Binder mutations against a bacterial plasmid stabilization protein

The target is a bacterial plasmid stabilization protein: MPADKYQVRFLSIAEEDFTEIISFIAADNPTAAFAMANKIEKNLELLSENPNLGRIPREEEIRILGYRYLIVQNYLIFYTMEEKTIFVHRILHGARNYKTLL

The starting minibinder is: MSEEEKIEEVLEEIKENLKEALEEADEGDKEELAEVLVEAFKMFFKIFSKSGGINVKFFIKLQKILIELLAEVMEEVKEKKEQ

All structures and binding changes here are computed predictions, with nothing measured in the lab.

Q: Does the V56F variant bind the target less well than the starting design, the first incumbent?

A: Yes, it is predicted to bind less well. In binder helix 3, V56 rests on target strand residues V8, R9 and F10. Phenylalanine leaves R9 and reaches L44 and E45, while binder helix 2 loses contacts with target T19 and A27. The ring may be too bulky here.

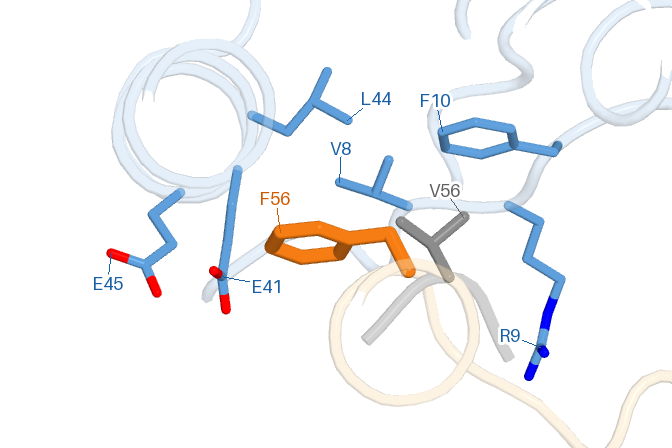
V56F, with the old side chain in gray, the new in orange, and target residues including V8, R9, F10, L44 and E45 in blue. The close-ups each come from a single predicted structure, whose polar contacts are dashed; only those that persist from model to model count as bonds in the text.

Q: Suppose someone swaps in I67W. Is that an upgrade for binding?

A: No, a large predicted downgrade. Binder I67, in helix 3, nestles among target I22, P30, A33 and F34. The tryptophan variant cannot be placed reliably, so overcrowding is only a plausible explanation.

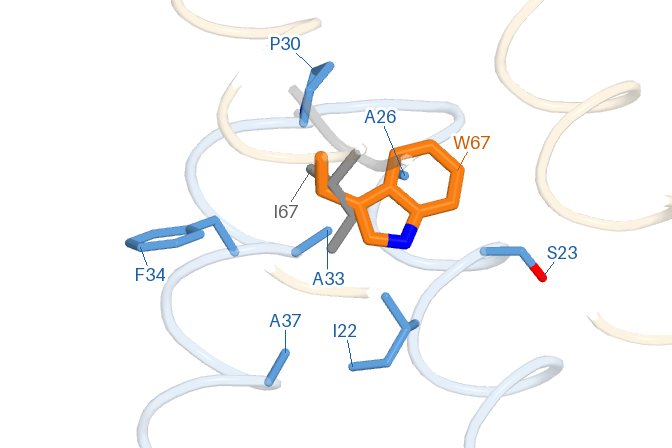
I67W with target I22, P30, A33 and F34.

Q: If I introduce F41Y/A71I, what happens to binding?

A: Predicted binding decreases sharply. Binder position 41 still touches target T19, and position 71 still touches target P30. The contacts do not explain the drop, and neither mutation can be blamed alone.

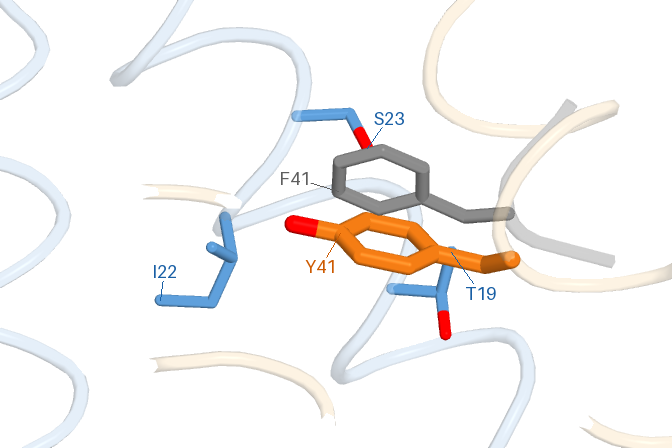
F41Y with target T19, I22 and S23.

Q: Consider L37I. Does it raise, lower, or preserve binding?

A: It raises predicted binding, and this variant becomes the incumbent. Both side chains meet target S23 and A27 from binder helix 2. Nearby, binder V38 gains target S23 and binder K42 forms a salt bridge with target E20, though some packing on target T19 and A27 goes. Branching closer to the backbone may reseat the helix.

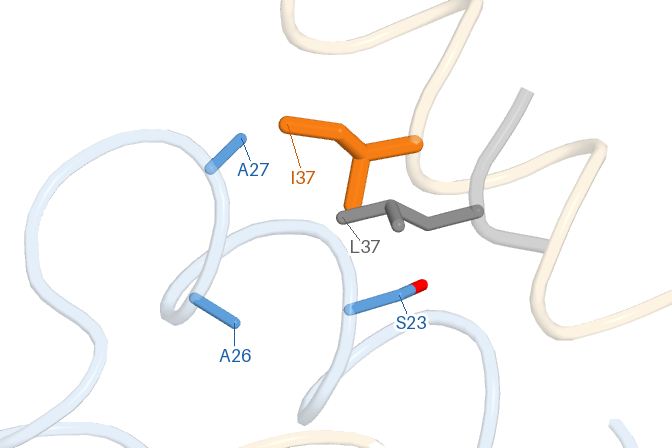
L37I with target S23, A26 and A27.

Q: Does the Q63I variant bind less well than the incumbent?

A: Yes, less well in the prediction. Binder Q63, in helix 3, lies against target F18 and hydrogen bonds to T19. Isoleucine keeps F18 and adds I22, but cannot make that bond, apparently a poor trade in this setting.

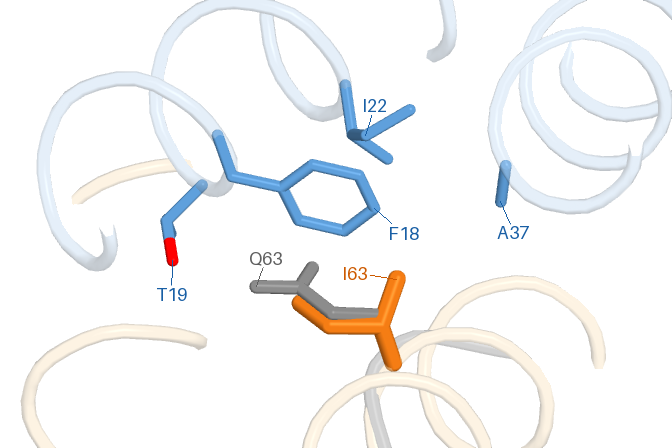
Q63I with target F18, T19 and I22.

Q: Would swapping in V38F/V56T be an upgrade?

A: No, a large computed downgrade. Binder position 38 keeps target S23 and trades F24 for A26. Binder T56 hydrogen bonds to the backbone of target F10 but lacks valine's contacts with V8 and R9. The binder shifts and loses its salt bridge to target E20, which may contribute. This step isolates neither mutation.

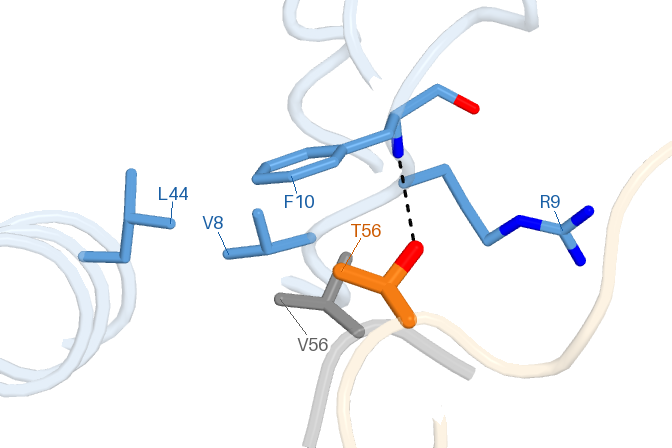
V56T with target V8, R9, F10 and L44.

Q: What happens to binding if I introduce I67V?

A: Predicted binding stays about level, and the incumbent remains. Valine no longer reaches target I22 but keeps P30, A33 and F34, suggesting that this position can do without I22.

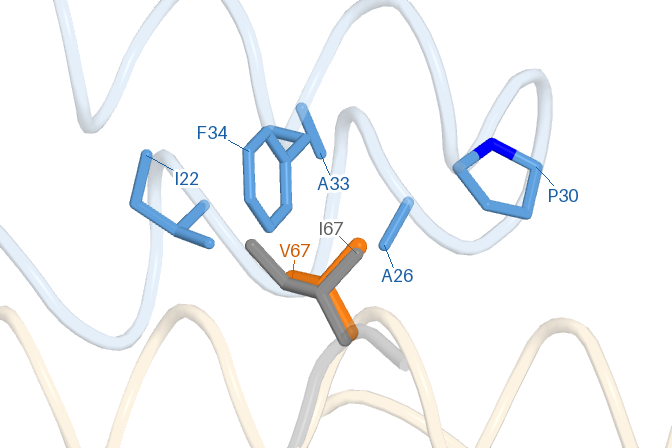
I67V with target I22, P30, A33 and F34.

Q: Consider V38F/Q63I. Does it raise, lower, or preserve binding?

A: It raises modelled binding, and both mutations join L37I in the incumbent. Binder position 38 moves its packing from target S23 and F24 to T19 and E20, with a backbone hydrogen bond to S23. Binder I63 meets target F18 and I22, and binder F41 regains target T19, though the E20 salt bridge goes. Since Q63I alone does worse and V38F does worse with V56T, the benefit seems to depend on the combination, perhaps through joint packing around target T19.

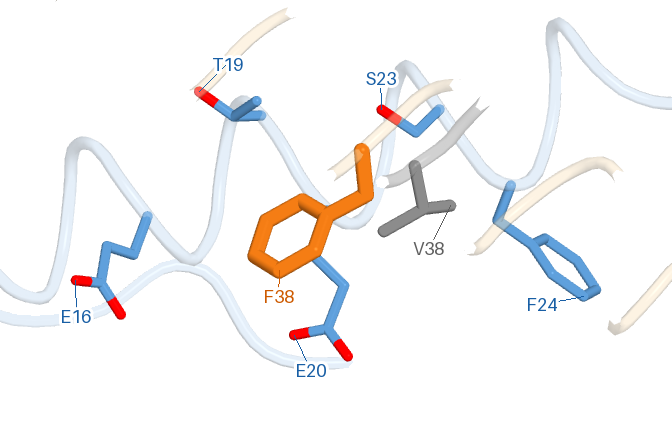
V38F with target E16, T19, E20, S23 and F24.

Q: Does the A71G variant bind less well than the incumbent?

A: Yes, it is expected to bind less well. Binder A71 sets its methyl group against target P30, which glycine hardly reaches. Glycine's flexibility may also destabilize helix 3.

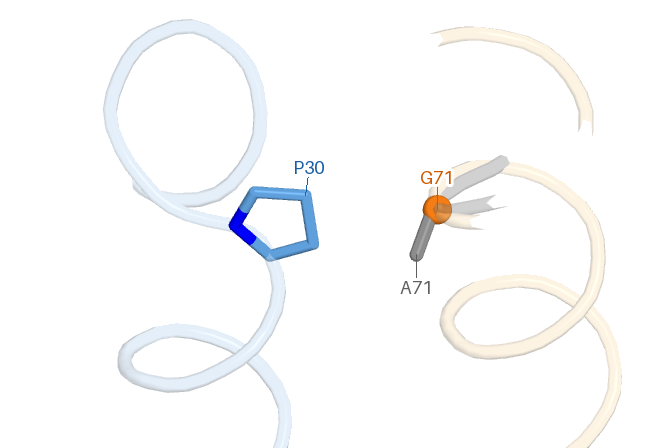
A71G with target P30.

Q: Suppose someone swaps in V56T/K61R/I67V/L69Y. Is that an upgrade?

A: Yes, a predicted upgrade, and all four enter the incumbent. Binder T56 gives up target V8 and R9 but stays on F10 and hydrogen bonds to its backbone, a natural partner for a hydroxyl. Binder V67 drops target I22, while positions 61 and 69 have no lasting target contact before or after. Binder A34, I60 and I63 gain target F24, F10 and T19, respectively. No single mutation can take the credit.

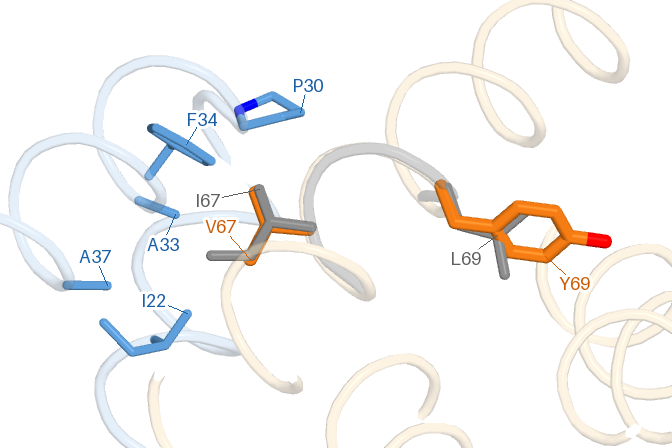
I67V and L69Y with target I22, P30, A33 and F34.

Q: If I introduce I63M, what happens to binding?

A: Computed binding decreases greatly. Methionine touches target F18, T19 and I22 just as isoleucine does, but helix 2 contacts rearrange, with binder A34 leaving target F24 and binder I37 leaving target S23. The longer, more flexible chain may disturb how the two helices sit.

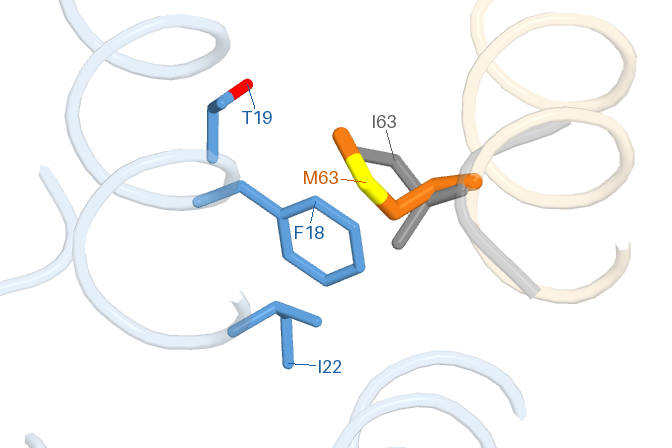
I63M with target F18, T19 and I22.

Q: Consider E16K/N17T/F38L/A40L. Does it raise, lower, or preserve binding?

A: It lowers predicted binding substantially. Binder positions 16, 17 and 40 make no consistent target contact in either form. Position 38 keeps target T19 and E20 but exchanges target E16 for S23. Losing the ring may matter, though so may effects of the other mutations on the binder's fold.

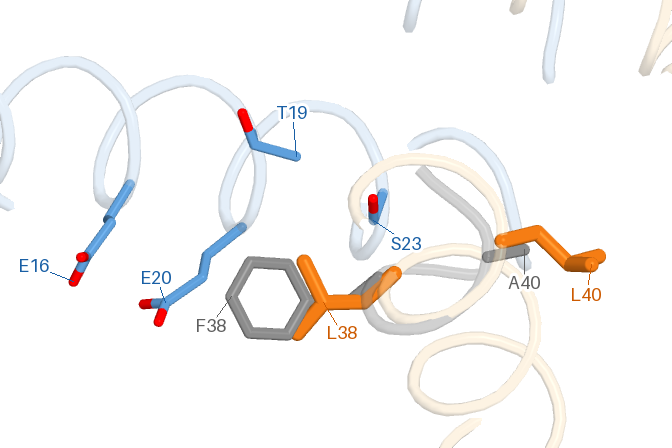
F38L and A40L with target E16, T19, E20 and S23.

Q: Does the A34V/K57L variant bind less well than the incumbent?

A: Yes, far less well by prediction. Binder A34 sits against target F24, whereas valine only grazes A27. Binder K57 forms a salt bridge with target E45, whereas leucine touches that acid without offering a charge. Either loss could be responsible.

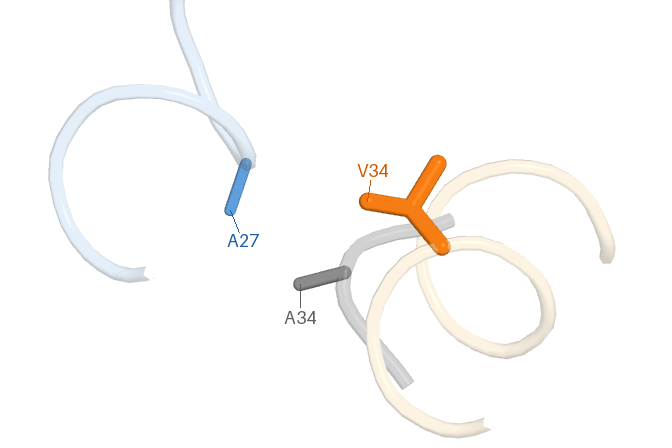
A34V with target A27, the old binder overlaid on the new pose.

Q: Would swapping in F59K be an upgrade?

A: No, a large modelled downgrade. Binder F59, in helix 3, contacts target F10, E15 and F18. Lysine forms a salt bridge with E15 but abandons both rings. A charge pair seems a poor substitute for that aromatic packing.

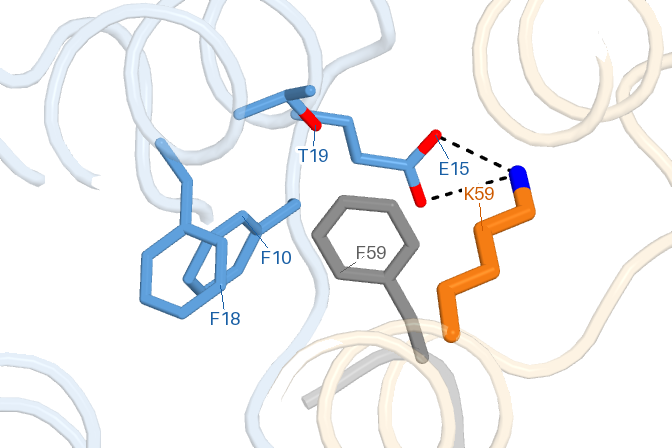
F59K with target F10, E15 and F18.

Q: What happens to binding if I introduce F59L/K64R?

A: Predicted binding decreases steeply. Binder L59 retains target F10, E15 and F18 with a smaller side chain. Binder R64 keeps lysine's links to target F34, N38 and E41 but loses A37. Binder I60 and I63 also lose target F10 and T19, respectively. Looser packing is plausible, but the two mutations' effects cannot be separated.

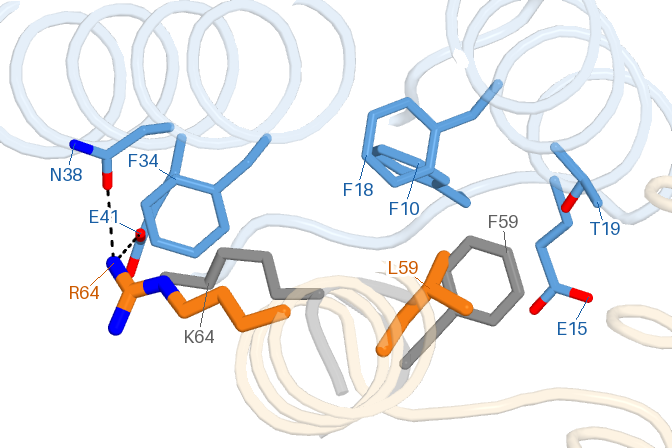
F59L and K64R with target F10, E15, F18, F34, N38 and E41.

Q: Consider K64S. Does it raise, lower, or preserve binding?

A: It lowers expected binding by a wide margin. Binder K64 lies along target F34 and A37, hydrogen bonds to N38 and pairs with the charge of E41. Serine keeps only F34, probably because it is short and neutral. New hydrogen bonds from binder T56 to the target strand do not compensate.

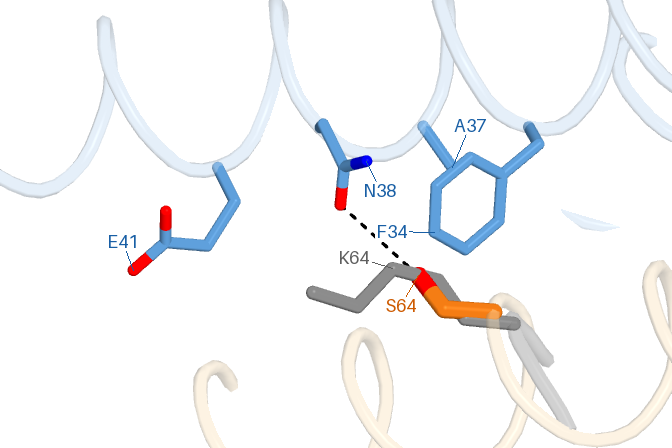
K64S with target F34, A37, N38 and E41.

Q: Does the F38Y/I54D/T56F/I60W variant bind less well than the incumbent?

A: Yes, it is predicted to bind much less well. Binder positions 56 and 60 both leave target F10, taking away the backbone hydrogen bond. F56 lands on target E41 and L44, and W60 on target A37, N38 and E41. Binder Y38 loses target E16, while loop position 54 scarcely meets the target either way. Crowding by the new rings is possible, but no mutation is isolated.

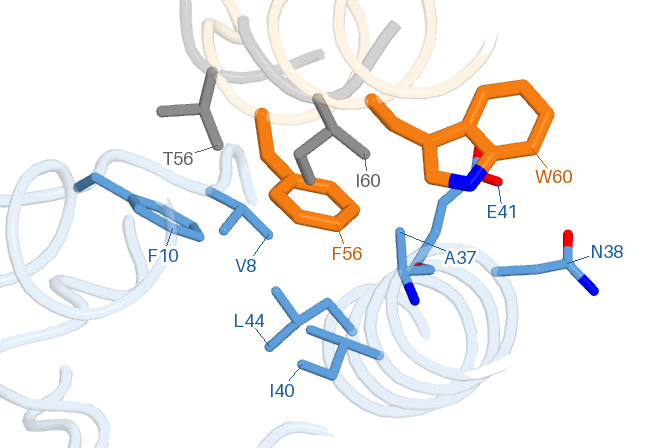
T56F and I60W with target V8, F10, A37, N38, E41 and L44.

Q: Suppose someone swaps in F41L. Is that an upgrade?

A: No, a large predicted downgrade. Leucine still touches target T19, but binder A34, I60 and I63 lose target F24, F10 and T19, respectively. The phenyl ring's particular shape may support the packing of both binder helices.

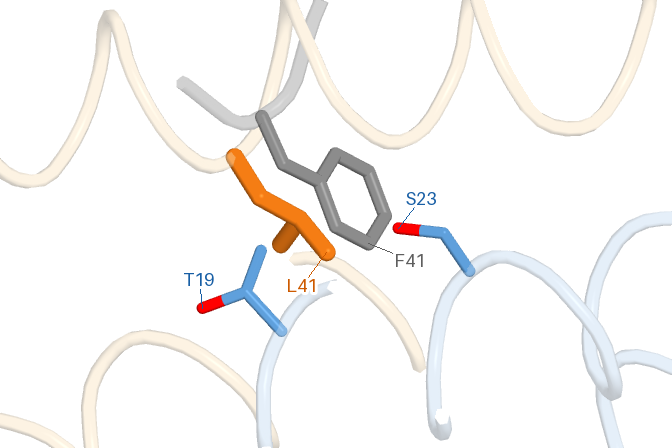
F41L with target T19 and S23.

The best design carries L37I/V38F/V56T/K61R/Q63I/I67V/L69Y, has a confidently modelled interface, and is predicted to bind far better than the start: MSEEEKIEEVLEEIKENLKEALEEADEGDKEELAEVIFEAFKMFFKIFSKSGGINTKFFIRLIKILVEYLAEVMEEVKEKKEQ

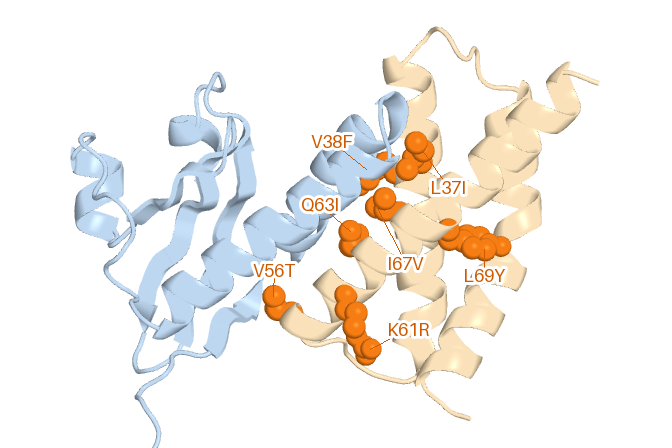
The final complex, with the target in pale blue, the binder in pale orange, and side chains that differ from the start as orange spheres.

The predictions favor a largely hydrophobic face on binder helices 2 and 3, with a few well-placed polar groups. On helix 3, they favor aromatic F59 against target F10 and F18, and long, positive K64 reaching target N38 and E41. Compact side chains suit the flanks: valine or isoleucine at binder 67, alanine at 71, and valine or, in the right company, threonine at 56 beside the target strand. On helix 2, they favor I37 against target S23 and A27, and F41 against target T19. Binder F38 and I63 are favored as a pair.

The predictions discourage large rings at binder 56 and 67, lysine at 59, methionine at 63, serine at 64, glycine at 71 and leucine at 41. Support for keeping binder A34, K57 and I60 is less direct, since each changes only alongside other mutations.